# Designing a minibinder against an AIG2-like gamma-glutamylcyclotransferase domain

This site asks a binder to handle several kinds of chemistry at once. It mixes aromatic rings, charged side chains and glycine-containing loops with accessible backbone, so covering its nonpolar surface risks stripping water from polar groups that then need new partners.

The target is a gamma-glutamylcyclotransferase AIG2-like domain-containing protein, possibly just one domain of it: MKTKIYGAYGSNINLEQMAYRCPHAEVYKVGYINGYRLTFRSGGFANIEKSEGDRVPVLLWVITEQCEKTLDHYEGYPSFYIKQNISVEIDNGEDTIEAMFYVMDDKYCQKMQTPTEYYYGGIERGYKSNSMPVEELKTAFERCMAEVN

The starting binder has 74 residues: QFDFDFDDPDFEIFKFLFDQAEENDPEFAQEFFEENPDGFESYEQLLQRFLEYMEEYAEENGNLYLRFLPFFPS

Every structure and outcome here reflects how a predictive model sees the interface, and none comes from an experiment. Each step is compared with the parent sequence, meaning the best design so far. Target residues are always marked as such, and all others belong to the binder.

## The helical face and the C-terminal tail

Step 1, P9I/E55V, ranks far worse. In the parent, P9 in helix 1 rests against target K107 and Y108, while E55 in helix 3 lies on target T116 and Y118. The variant cannot be placed reliably on the target, so there are no new contacts to interpret, and either mutation could be responsible.

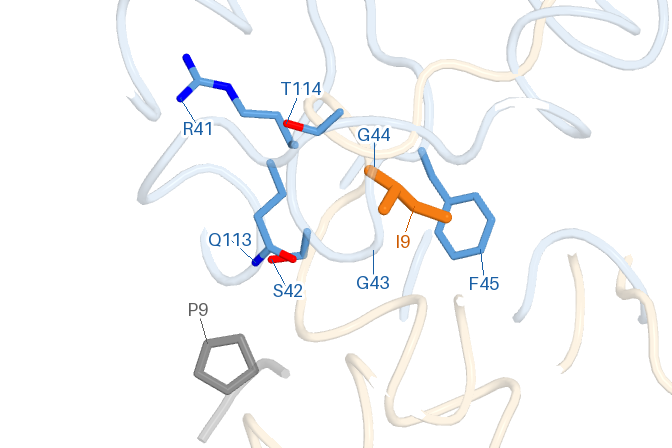
P9I laid onto the parent's pose near target S42, G43, F45 and Q113, with the old side chain gray, the new one orange and target residues blue. In every panel, a dashed line is a polar contact in that particular model; the discussion ignores those that don't recur across predictions.

Step 2, F68L, is predicted to be neutral. Neither side chain at this helix 4 position keeps a steady hold on the target. Elsewhere, Q20 loses its hydrogen bond to target H73 and F72 leaves target F45, at no evident cost.

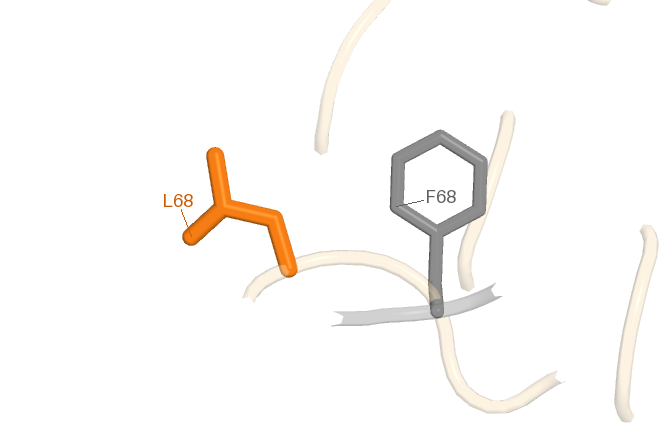
F68L, with the old binder laid onto the new pose and no target residue near enough to draw.

With P9L/S74Q in step 3, the modelled interaction gets much weaker. S74, the binder's terminal residue, normally touches target Y9 and hydrogen-bonds to target E75 through both backbone and side chain. No dependable pose emerges for the variant. Glutamine may be too large there, but losing P9 could equally explain the result.

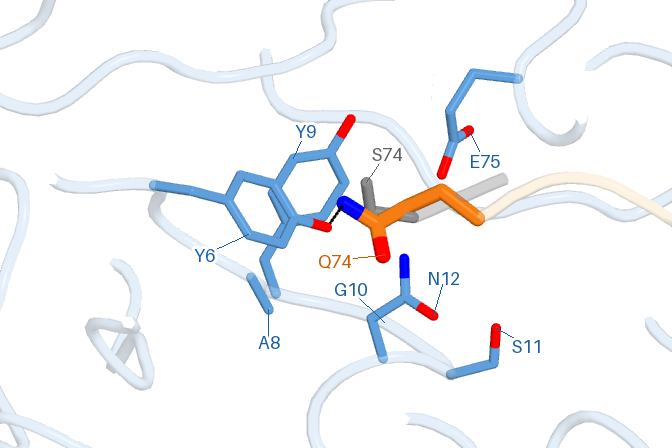
S74Q among target Y6, Y9, G10, S11 and E75.

F72L leaves the ranking essentially unchanged in step 4. This tail residue keeps its backbone hydrogen bonds to target S11 and R21 while its packing shifts from target F45 to target Y119, and the P73 backbone gains a bond to target S11. A smaller hydrophobic group apparently suffices in this parent.

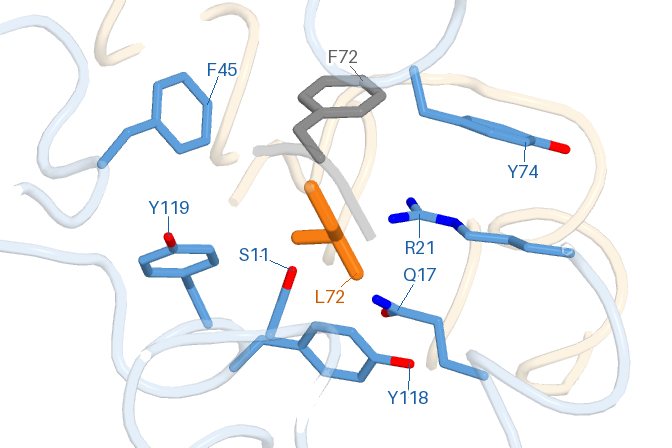
F72L with target S11, R21, F45 and Y119.

Step 5, P70T, also ranks about the same. The tail proline has no persistent contact, whereas threonine leans on target R21 and bonds to it through its backbone. L66 also reaches target Y118, yet these additions bring no clear advantage.

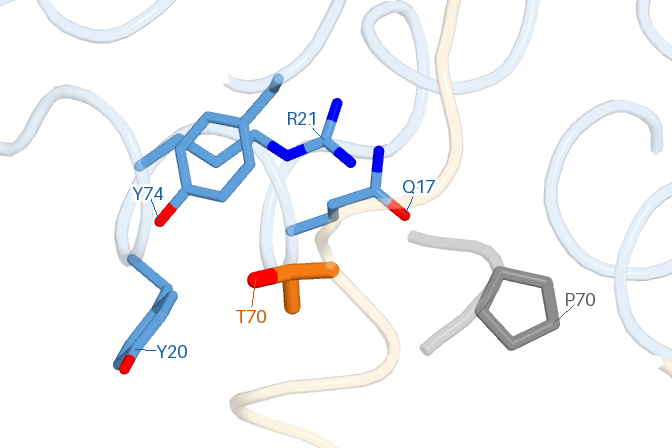
P70T near target Q17, Y20, R21 and Y74, with the old binder laid onto the new pose.

## The edge of helix 1 and the tail's side chains

In step 6, D7I/E12I is predicted to be deleterious. The backbone of loop residue D7 hydrogen-bonds to target K107, and E12 in helix 1 forms a salt bridge with that lysine and a hydrogen bond with target Y108. Afterwards, only packing between I12 and target Y108 remains. The lost polar contacts plausibly matter, though the two mutations cannot be separated.

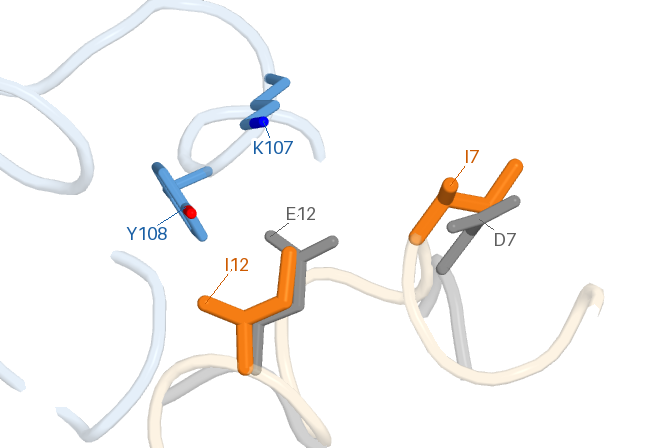
D7I/E12I beside target K107 and Y108.

Step 7, E12F/L69F, ranks level with the parent. F12 exchanges the glutamate's polar contacts for packing against target S79, F80 and Y108, while position 69 only grazes target R21 either way. Among other shifts, F16 gains target F80, but D10 and E44 lose target Q113. Aromatic packing may offset the losses.

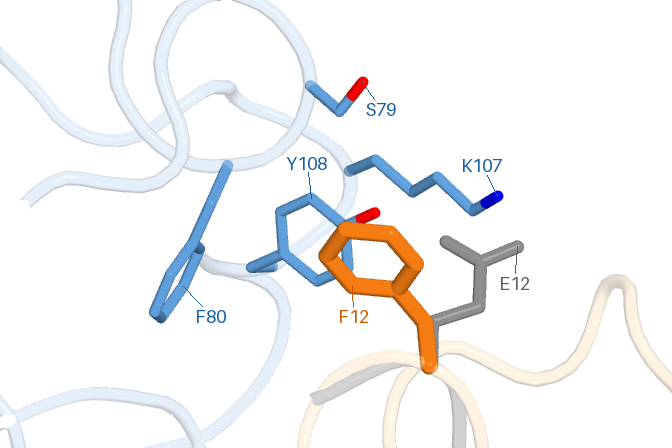
E12F with target S79, F80, K107 and Y108.

The modelled interaction gets weaker with P9N/F72D in step 8. N9 retains the proline's packing partners and adds a hydrogen bond to the backbone of target K107. D72 contacts the same partners as leucine in step 4, and D10 loses its bond to target Q113. Burying a charge or giving up proline's rigidity could be costly, but the contacts do not settle it.

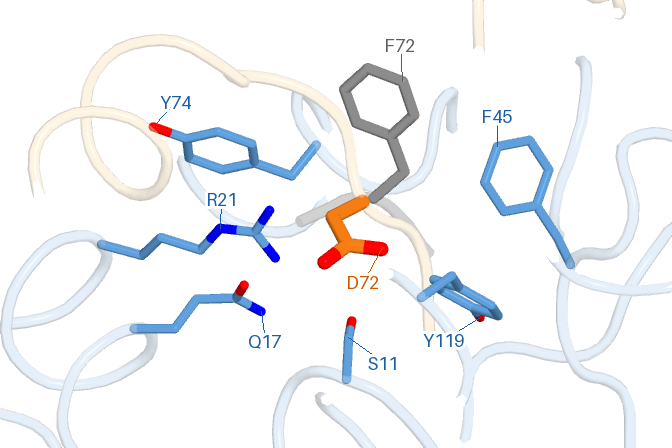
F72D surrounded by target S11, R21, F45, Y74 and Y119.

Step 9, D7N, makes no appreciable difference to the ranking. The backbone bond to target K107 fades to a glancing contact, and F72 comes off target F45. That bond therefore looks dispensable on its own.

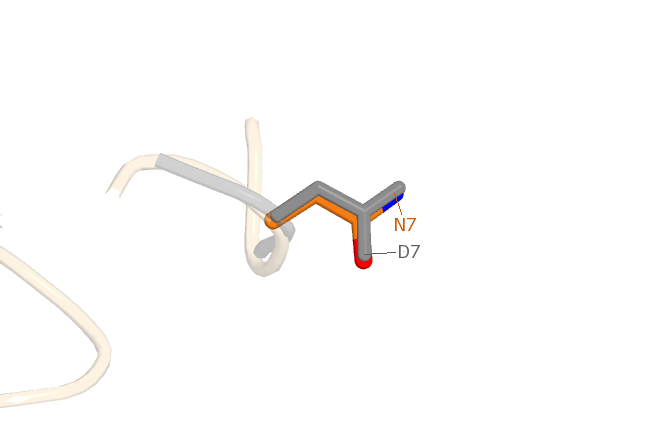
D7N, with no target residue close enough to show.

F71D, in step 10, is predicted to be neutral. Where phenylalanine has no stable partner, aspartate sits against target R21 and Y74 and forms a salt bridge with the arginine. The cost of dehydrating both charges may cancel their attraction.

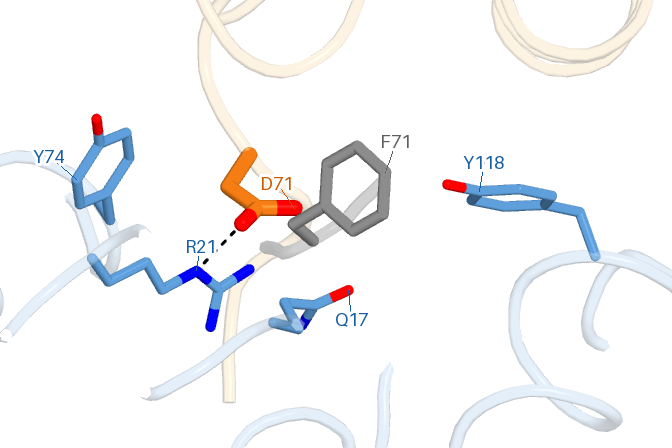
F71D near target Q17, R21, Y74 and Y118.

## Helix 3 and the terminal residue

Step 11, L51K/E55P, ranks far worse. In the parent, L51 covers target G43 and E55 meets target T116 and Y118, but the variant has no trustworthy pose. Lysine puts a charge at a packing position and proline tends to break helices, so either could disrupt this face of helix 3.

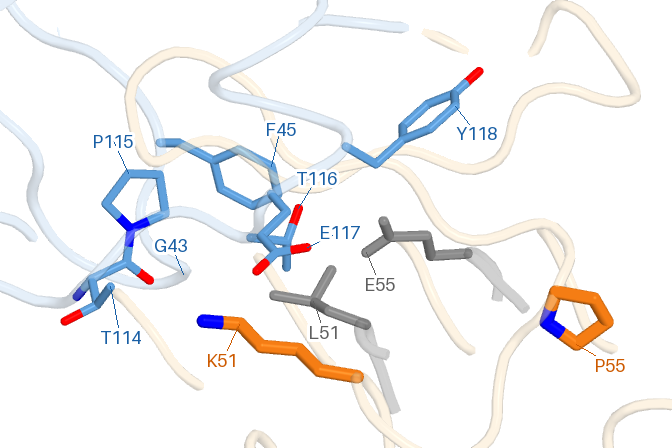
L51K/E55P laid onto the parent's pose, near target G43, F45, T116 and Y118.

In step 12, E44P/F72L weakens the modelled interaction. Replacing E44 in helix 3 removes a salt bridge to target K111 and most of the contact with target Q113. L72 keeps its backbone bond to target S11 but loses the one to target R21. Since F72L alone is neutral in this same parent, the evidence points to E44P, through its lost charge or altered backbone.

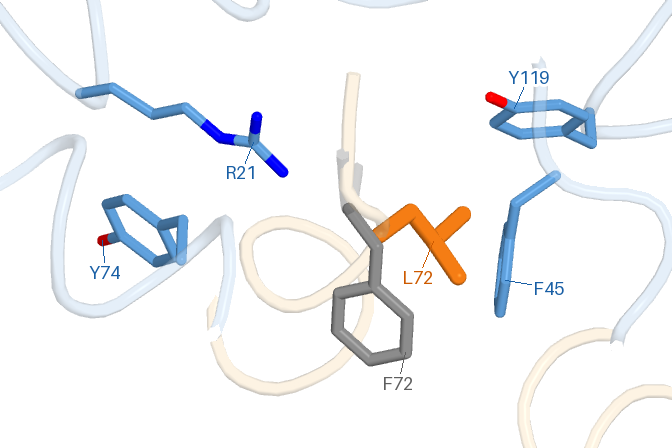
F72L beside target R21, F45, Y74 and Y119.

Step 13, S74A, is predicted to be beneficial. Alanine gives up the side-chain hydrogen bond to target E75 but keeps the backbone one, along with the contact to target Y9. It adds packing against target Y81 and a backbone-to-backbone bond with target G10. F72 gains target E75 and F80 while losing its bond to target S11, and L51 reaches target F45.

Removing the hydroxyl seems to let the terminus settle more closely among the tyrosines. S74A is the first mutation carried into the parent sequence.

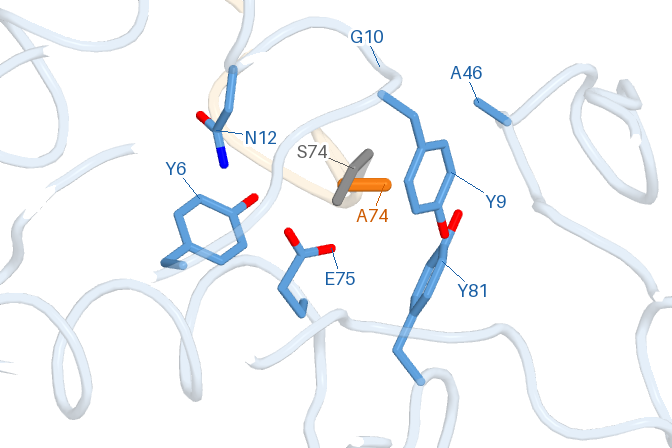
S74A among target Y9, G10, A46, E75 and Y81.

## The tail's approach and the flanking helices

Y43D/P70T ranks worse than the new parent in step 14. In that parent, P70 touches target Y74 and its backbone bonds to target R21, but T70 holds neither. F72 also loses packing against target F45 and E75. Position 43 has no steady target contact before or after, so any effect of Y43D is probably indirect, perhaps through the stability of helix 3.

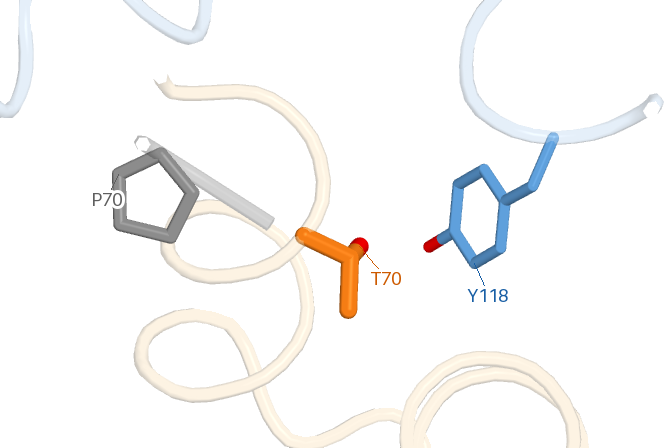
P70T and target Y118, with the old binder laid onto the new pose.

Step 15, L17V, is predicted to be deleterious. Both side chains touch target F45, but I13 loses target S42, D7 loses its bond to target K107, and the tail's contacts rearrange. Valine is shorter and less favorable in helices, so it may seat helix 1 less well.

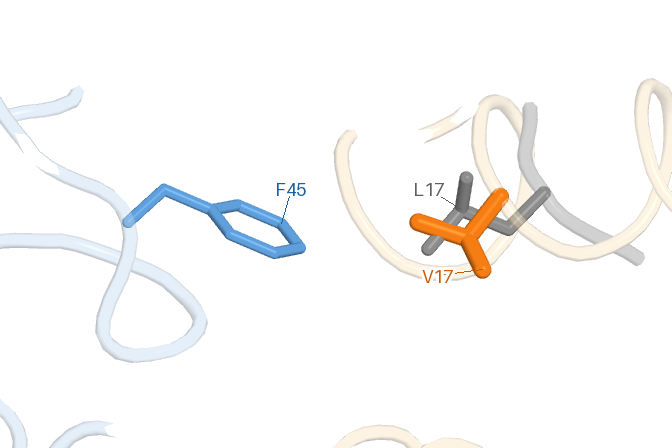
L17V next to target F45.

With F16Y/E55R in step 16, the modelled interaction holds steady. Y16 stays on target G76 and F80 and adds a hydrogen bond to the backbone of target H73. R55 keeps target Y118 but loses target T116. The effects may be small or may cancel, and either way a negative charge at position 55 does not look essential.

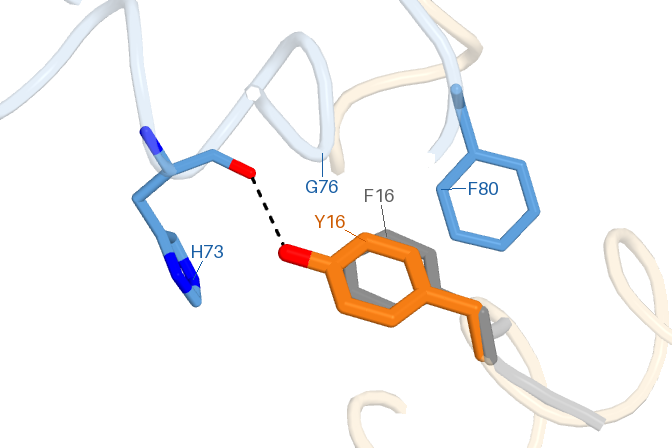
F16Y with target H73, G76 and F80.

Q48L ranks worse in step 17. The helix 3 glutamine only brushes target Q113, T114 and T116, and leucine brushes just the last of these, so local contacts explain little. Farther away, F68 loses a backbone bond to target R21, and F72 trades target E75 and F80 for target S11 and Y119.

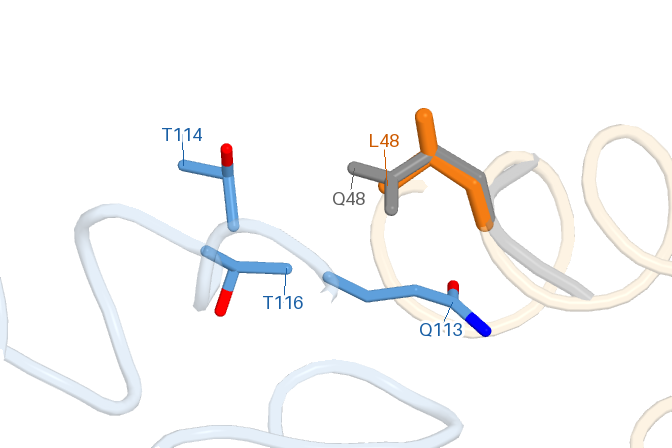
Q48L near target Q113, T114 and T116.

In step 18, E12Q/P70T makes the modelled interaction stronger, and both mutations are kept. Q12 gives up the salt bridge to target K107 and the hydrogen bond to target Y108, leaving only faint contacts. T70 preserves the proline's contacts with target R21 and Y74, adds a side-chain hydrogen bond to that arginine and reaches target Y20. Meanwhile, F68 releases target Q17 and R21.

Threonine's new contacts are a tempting explanation, but P70T is neutral in step 5 and part of a losing pair in step 14. The credit belongs to this pair in the S74A background.

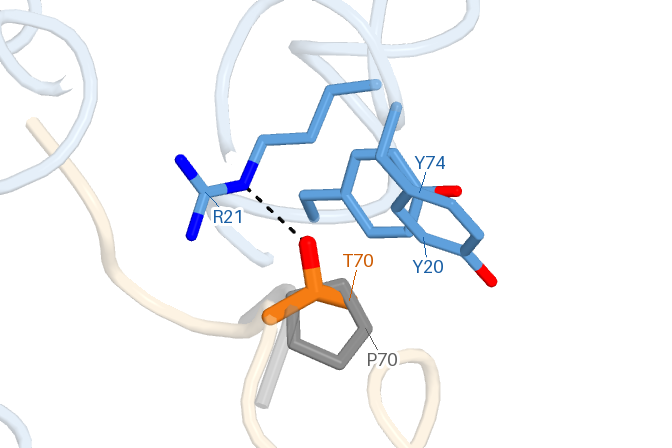
P70T with target Y20, R21 and Y74.

## The interface as a whole

The best design, E12Q/P70T/S74A, ranks far better than the start and has a confidently predicted interface: QFDFDFDDPDFQIFKFLFDQAEENDPEFAQEFFEENPDGFESYEQLLQRFLEYMEEYAEENGNLYLRFLTFFPA

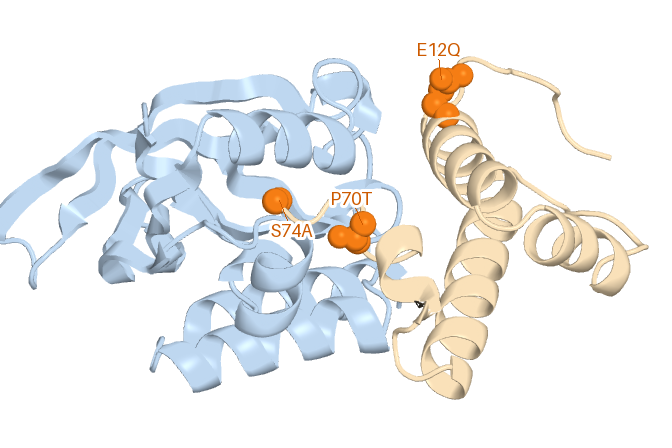
The final complex, with the target pale blue, the binder pale orange and the E12Q/P70T/S74A side chains as orange spheres.

The predictions favor a tail that pairs its backbone with the target's: F72 with target Y74, P73 with target S11 and A74 with target G10. They prefer a small nonpolar residue at position 74 and accept phenylalanine or leucine at 72, with leucine tested only before S74A. Threonine at 70 can engage target R21, depending on the surrounding sequence.

On the helices, the favored design places nonpolar P9, I13, F16 and L17 against the patch around target F45, F80 and Y108, with leucine preferred over valine at 17. L47 and L51 cover target G43, acidic D10 and E44 pair with target K111, and E55 lies along target T116 and Y118. Position 12 does not need its charge, while position 48 does better with glutamine than leucine.

The predictions argue against putting proline into helix 3. They also suggest caution about replacing P9, enlarging residue 74 or adding charge at 43, 51 or 72, although that evidence comes entirely from paired mutations.